The target, a DUF192 domain-containing protein: MTQARLLAPLGVALGALTLGAPRALGGESRAQAPPQVLPLEAEWCLEGTSGGCIQLEVPRSQRQYSLGLMQRPPLGPLRGMWFRFDPPEPARFWMHQTISPLDMIFLREGRVIAIEAAAQPCPRLPCRSYGPQEPADGVVELDAGEAARLGVVVGTPAPIRWLNRPGAP

The starting 64-residue minibinder: MIKSRAHRQDKGGLALEFYDPDAPDDDVMNVLQEGERFFLYYVEDGESKRYELTFEELEEIKSL

Computed backbone of the complex, before any changes:
Amino acid sequence: MTQARLLAPLGVALGALTLGAPRALGGESRAQAPPQVLPLEAEWCLEGTSGGCIQLEVPRSQRQYSLGLMQRPPLGPLRGMWFRFDPPEPARFWMHQTISPLDMIFLREGRVIAIEAAAQPCPRLPCRSYGPQEPADGVVELDAGEAARLGVVVGTPAPIRWLNRPGAP
Amino acid sequence: MIKSRAHRQDKGGLALEFYDPDAPDDDVMNVLQEGERFFLYYVEDGESKRYELTFEELEEIKSL
């Protein structure tokens, strides 16, 4: 037998749990905040491209990192979000509550070290995580397929620069 | 063999992921702390399930 205790939660306990709330949750009447949209504050210009530069939203606060691209419709070409990590860490990203597929591009010291192409939405837990074992100092998320369309591969230079913004802290 | 890894959520919560590196297409499981309570999230017959862990079950999971 399964010391089911690890997985036993199976039908037995769950059957009993369904009594409490099924109908009450049908009415999510409270307004939900719209998805986060941040200013474009950085860009990643690819070498040899005549197609322009990827414009990047840049989360700064803990809340902005937590929200990320959750509930965002597709961003469109040459748009992404750039998460920074200082010090570098083994970044583990997941797609919980994200509604469109994304490419995840992991960076270290100005270069791409890993790419997860077309990570799929995960509307309900459990959700897997993505990321290399090597520490990353940045992650760029794009619409799925954009990394390939732009020729981004492991080793691609990623010299992200801040856009000029007077008064930036 | 099933392995685990942890990552920190931005709000300070901890998430555990249990996976089988030899079966990468299999569903994972998650254990999340929600306040003082811990929940196992898993897939059974294609459906997402949630189970609140008892203290004994949590101790067994930590031994993996």

The site centers on two target loops, one carrying Arg92 and Trp94, the other running from Arg124 to Ser129. Both offer a mix of positive charge, nonpolar surface and backbone groups, and the binder also touches helical stretches around target Leu6 and Ser66. Every structure and effect on binding here is a model's prediction, and none has been measured.

Round 1: the binder bearing H7I is predicted to stick better than the start. Binder His7 lies against target Arg92, whereas isoleucine at this loop position meets target Trp94. The pose shifts, and binder Arg5 gains a hydrogen bond to target Ser129. A nonpolar side chain plausibly suits the indole ring. This becomes the working design.

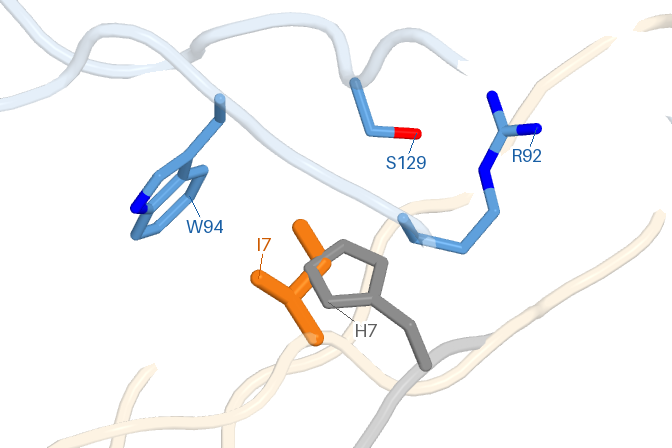
H7I near target Arg92, Trp94 and Ser129, with the old side chain gray, the new one orange and target residues blue. Only one of the repeated predictions is pictured each time, with dashes for its possible hydrogen bonds; the text counts only contacts that most of the models share.

Round 2: incorporating N30F is expected to reduce affinity sharply. Asn30, on the binder's third strand, rests on target Pro126 and hydrogen-bonds to the backbone of Cys127. Phenylalanine is bulkier and cannot make that bond, either of which could matter, but the variant cannot be placed reliably enough to tell. Asn30 stays.

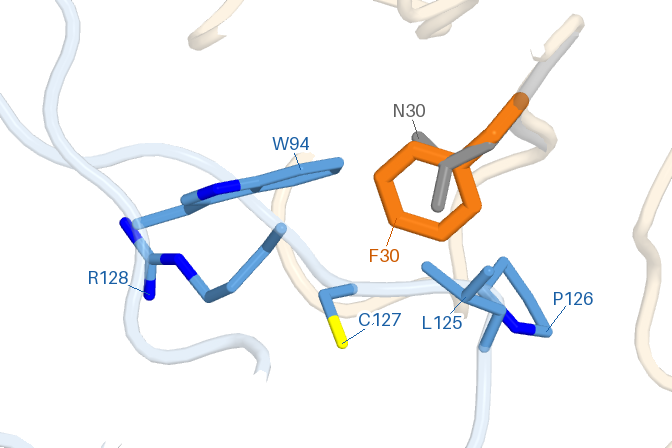
N30F, laid onto the earlier pose, with target Trp94 and Leu125 through Arg128.

Round 3: with R8N applied, predicted binding is enhanced. Binder Arg8 only grazes the target from its loop. In a shifted pose, asparagine hydrogen-bonds to target Glu89 and the Arg92 backbone, touches Ala91, and pairs its own backbone with that of Arg92. The short amide probably lets the two loops draw together while satisfying their polar groups. The working design now carries H7I and R8N.

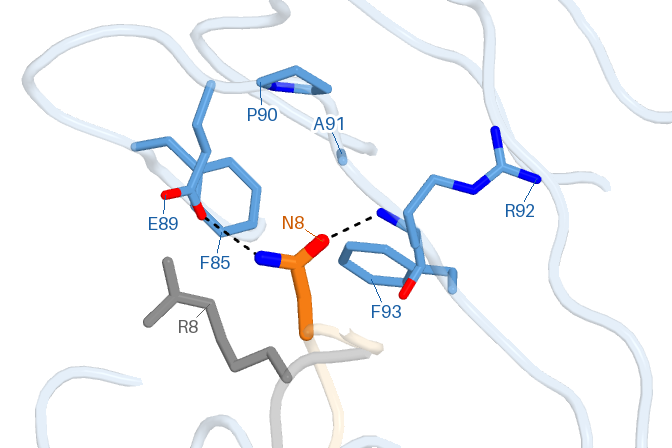
R8N, with the old binder laid onto the new pose, beside target Phe85 and Glu89 through Phe93.

Round 4: according to the structural model, D25P greatly increases binding. Binder Asp25 has no lasting partner on the target, while proline settles against target Arg128. Neighboring binder Asp26 gives up its contact with target Thr2 and its salt bridge to target Arg5. Proline restricts the backbone, so it may steady this loop as well as add packing. The edit is carried forward.

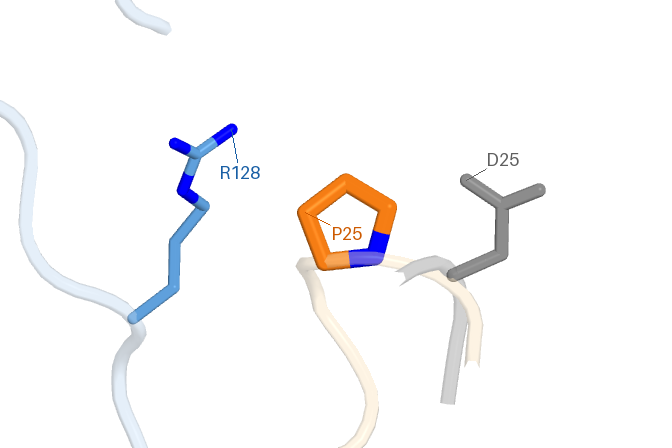
D25P beside target Arg128.

Round 5: the predicted effect of E17D on affinity is strongly detrimental. From the binder's second strand, Glu17 lies against target Arg128 and hydrogen-bonds to both the side chain and backbone of Ser129. Aspartate still reaches Ser129 but loses the backbone bond and the Arg128 contact, and the pose moves. Since the charge is unchanged, shorter reach is the likely cause. Glu17 is retained.

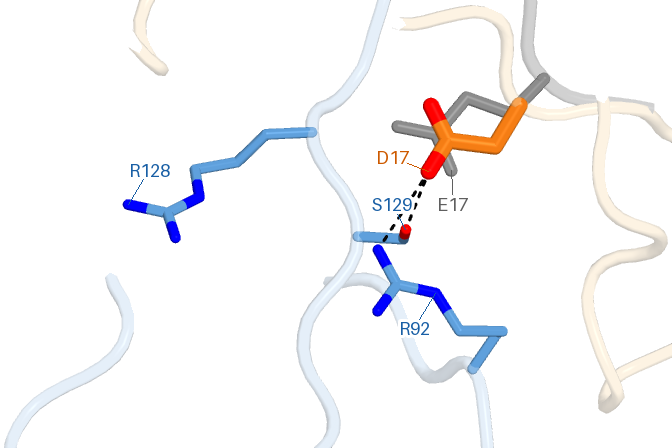
E17D with target Arg92, Arg128 and Ser129.

Round 6: with Y51V, the modelled binder performs like the working design. Tyr51, on the binder's fifth strand, touches target Leu17 and Arg23 and hydrogen-bonds to the latter. Valine touches both without that bond, suggesting that the ring and hydroxyl are dispensable. The edit is not adopted.

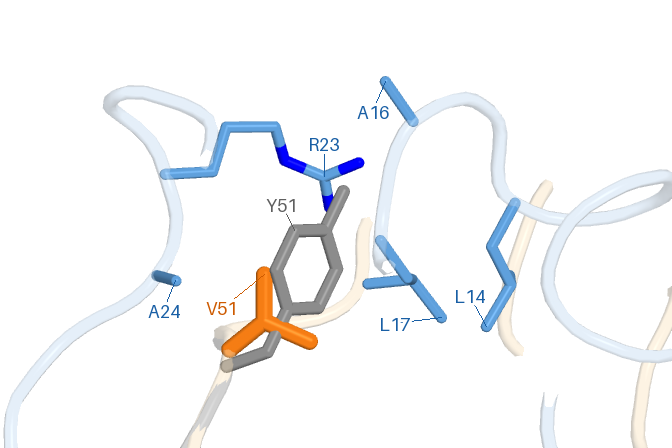
Y51V among target Leu14, Leu17, Arg23 and Ala24.

Round 7: the binder bearing D10Y is predicted to stick about as well as the working design. This binder loop position swaps a hydrogen bond to target Ser66 for packing against Trp94, while binder Gly12 also loses its bond to Ser66. The gain and losses may simply cancel, and Asp10 stays.

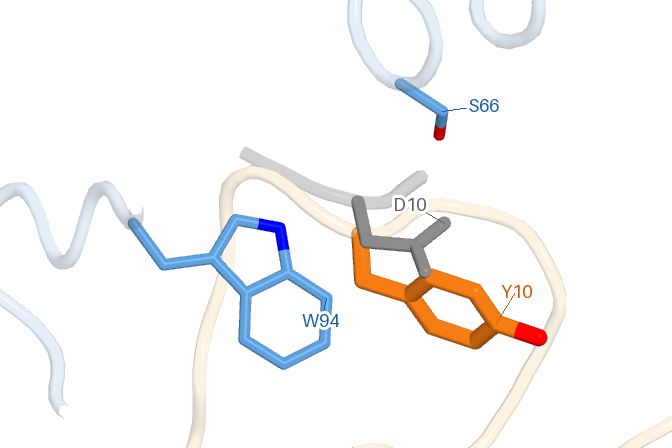
D10Y with target Ser66 and Trp94.

Round 8: incorporating R5E is expected to cut affinity severely. Arg5, on the binder's first strand, sits close to target Arg92, so reversing its charge looks attractive on paper. Yet the arginine packs against Arg92 and hydrogen-bonds to target Ser129, whereas glutamate hardly reaches Arg92. Those contacts apparently outweigh the repulsion, and the binder keeps Arg5.

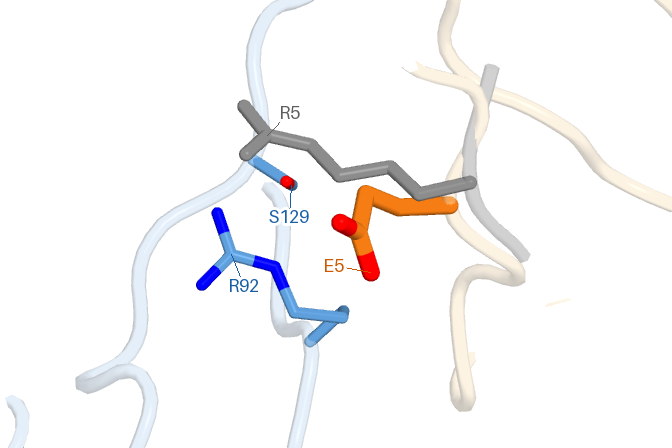
R5E beside target Arg92 and Ser129.

Round 9: with S48N applied, computed binding is reduced. Ser48, on the binder's fifth strand, hydrogen-bonds to the backbone of target Leu125. Asparagine preserves that bond and adds contact with target Arg124, so the local picture does not explain the drop. Losses elsewhere, including the salt bridge from binder Asp20 to target Arg5, may contribute. The edit is dropped.

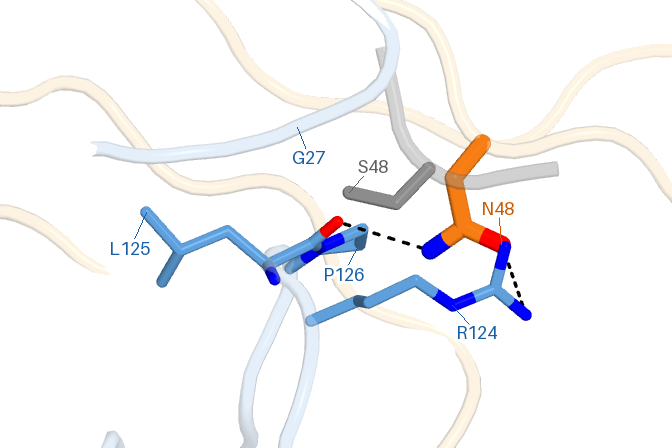
S48N with target Gly27, Arg124, Leu125 and Pro126.

Round 10: according to the model, S48Y leaves binding essentially unaffected. Tyrosine gives up the serine's hydrogen bond and spreads across target Arg124, Leu125 and Pro126. Broader packing may repay the lost bond, and size alone seems not to be asparagine's problem. The binder keeps Ser48.

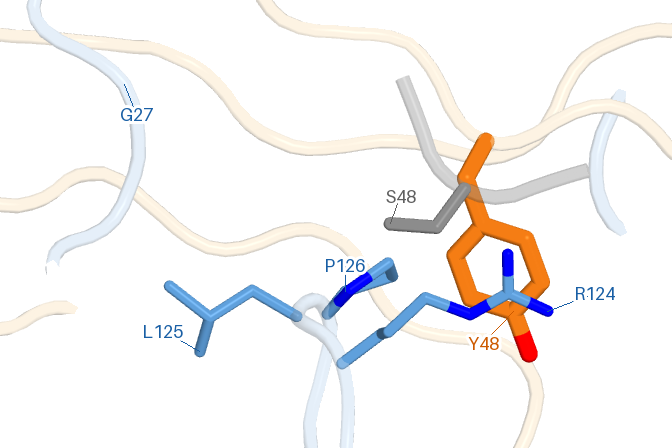
S48Y with target Gly27 and Arg124 through Pro126.

Round 11: the expected effect of D22A on affinity is detrimental. Asp22, in a binder loop, only brushes target Arg5, and alanine makes no stable contact. Binder Met29, Tyr42 and Glu57 also lose contacts with target leucines. The aspartate might support the loop's shape or attract the arginine from a distance, though the contacts establish neither. It stays.

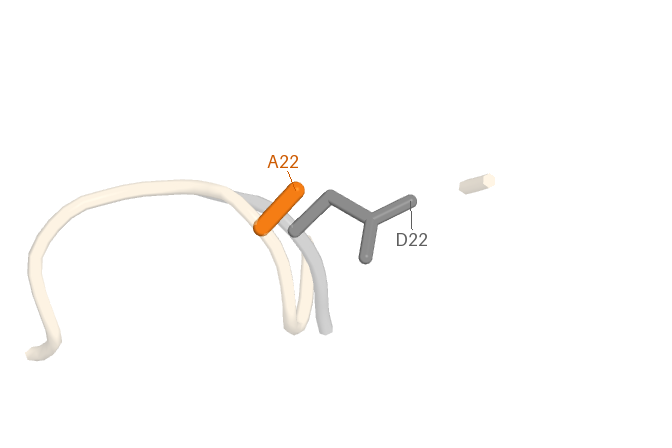
D22A, with no target residue close enough to draw.

Round 12: with N8L, the modelled binder falls far short of the working design. Binder Asn8 hydrogen-bonds to target Glu89 and the backbones of Pro90 and Arg92. Leucine retains the backbone pairing with Arg92 and touches target Phe93, but the side-chain bonds vanish, the pose shifts, and binder Gln9 loses its own pairing with Arg92. The two side chains are similar in size, which points to the amide as the useful part. Asn8 remains.

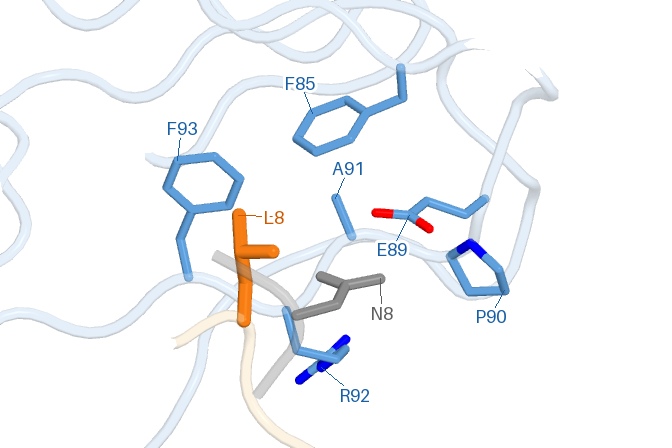
N8L beside target Phe85 and Glu89 through Phe93.

Round 13: the binder bearing D45E is predicted to stick less well than the working design. Neither acid has a steady target partner from this binder loop. Contacts lapse elsewhere, including the bond from binder Tyr51 to target Arg23, but nothing local explains why. The edit is left out.

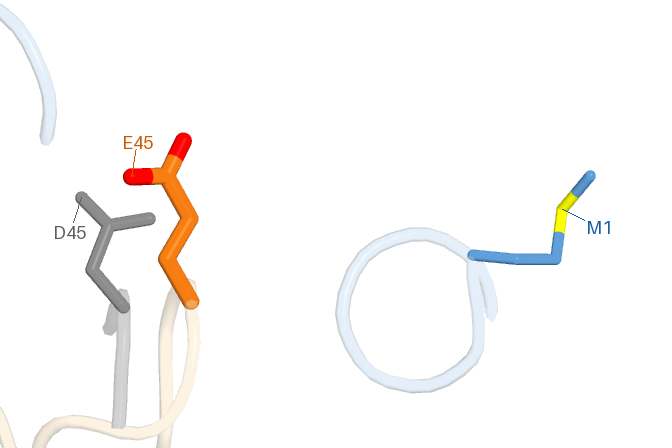
D45E near target Met1.

Round 14: incorporating Y51I is not expected to alter affinity appreciably. Isoleucine keeps touching target Arg23, loses the hydrogen bond to it, and trades target Leu17 for Ala24. Together with valine, this suggests that several kinds of nonpolar surface will serve here. The binder retains Tyr51.

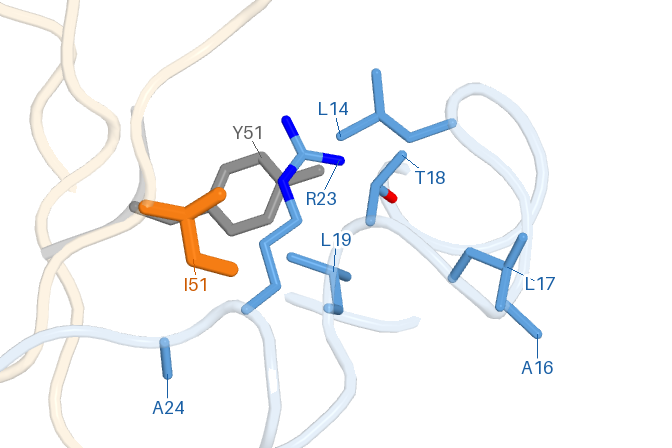
Y51I among target Leu14, Leu17, Arg23 and Ala24.

Round 15: with K49Y applied, predicted binding is reduced. Lys49, on the binder's fifth strand, just skims target Gly26, while tyrosine lies against target Pro22 and Ala24. The binder shifts, losing the bond from its Asn8 to target Glu89 and the salt bridge from its Asp20 to target Arg5. The new packing seems to cost more than it returns, and Lys49 stays.

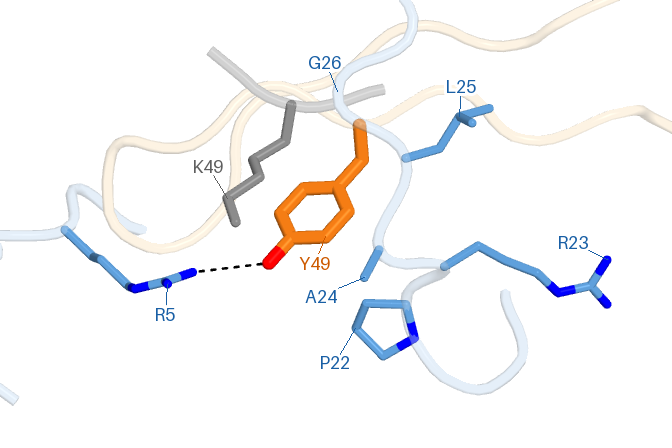
K49Y with target Arg5 and Pro22 through Gly26.

Round 16: according to the model, I7F greatly decreases binding. Both side chains contact target Trp94, but with phenylalanine, binder Asn8 loses its hold on target Glu89, Pro90 and Ala91. A ring may fit this spot less well than a compact branched group, which would also agree with the result for histidine. Ile7 is kept.

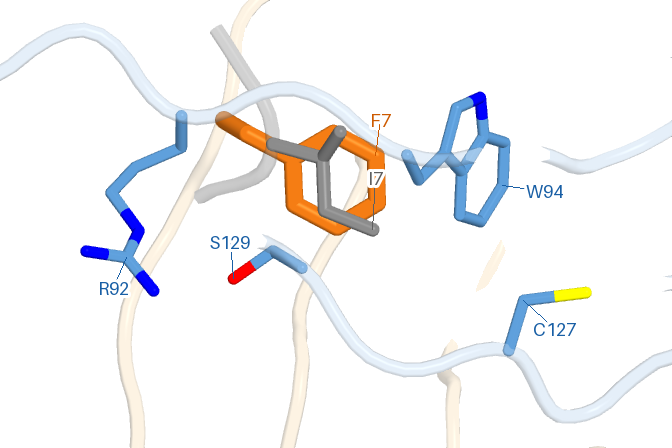
I7F with target Arg92, Trp94, Cys127 and Ser129.

Round 17: the computed effect of L53W on affinity is detrimental. Leu53, in a binder loop, has no consistent target contact. Tryptophan reaches target Leu6, Pro9 and Leu10 and hydrogen-bonds to the Leu6 backbone. However, the pose changes, binder Ile2 leaves target Leu6 and Pro9, and binder Asn8 loses its bond to target Pro90. The indole probably displaces more useful interactions, and the edit is not kept.

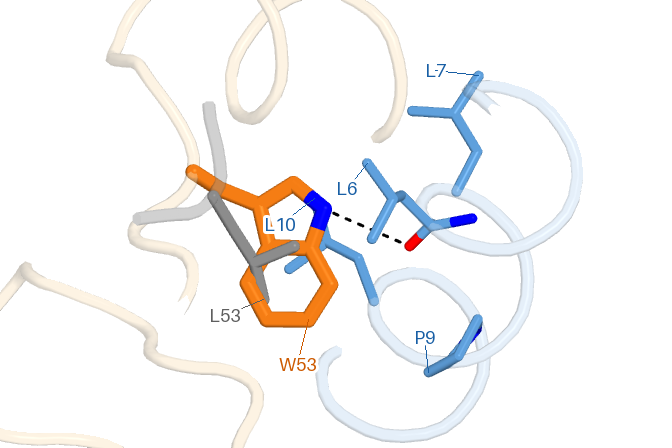
L53W, with the old binder laid onto the new pose, beside target Leu6, Leu7, Pro9 and Leu10.

Round 18: with N8M, the modelled binder underperforms the working design by a wide margin. Methionine replaces the asparagine's hydrogen-bond network with a glancing touch on target Trp94. The pose shifts, and binder Gln9 loses its contacts with target Arg92, Phe93 and Trp94. As with leucine, a nonpolar side chain appears unable to anchor this loop. Asn8 stays.

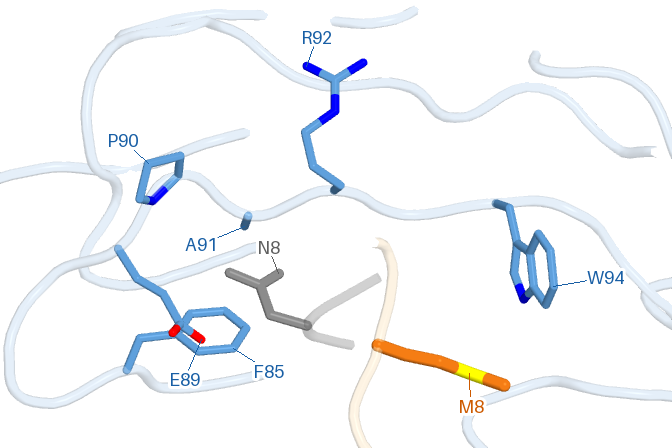
N8M with target Phe85, Glu89 through Arg92, and Trp94.

The best design overall carries H7I, R8N and D25P, and its confidently predicted complex ranks far above the start: MIKSRAINQDKGGLALEFYDPDAPPDDVMNVLQEGERFFLYYVEDGESKRYELTFEELEEIKSL

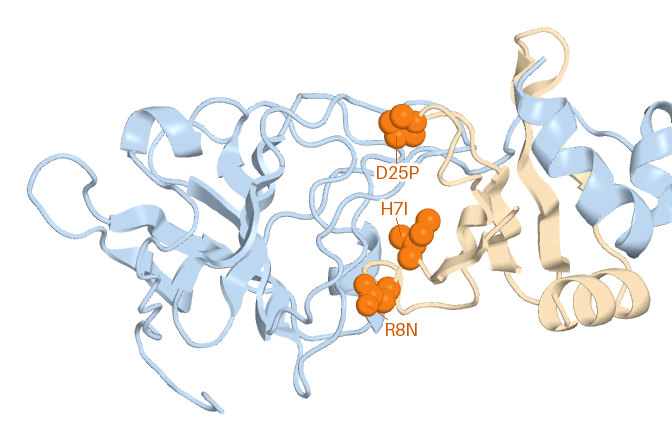
The whole final complex, with the target pale blue, the binder pale orange and side chains that differ from the start as orange spheres.

The predictions favor a binder that grips both central target loops with well-placed hydrogen bonds and compact packing. Along target Glu89 to Trp94, that means a branched aliphatic residue at binder position 7, a short amide at 8, and arginine at 5 despite the nearby like charge. Along target Pro126 to Ser129, it means glutamate's full reach at binder position 17, proline at 25 and asparagine at 30.

Binder positions 10 and 51 tolerate the alternatives tried, and 48 accepts serine or tyrosine more readily than asparagine. The aspartates at 22 and 45 are favored despite making little or no direct contact. The predictions argue against nonpolar side chains at 8 and large aromatics at 7, 30, 49 and 53, since added surface does not seem to make up for disturbing the hydrogen bonds to the target's loops.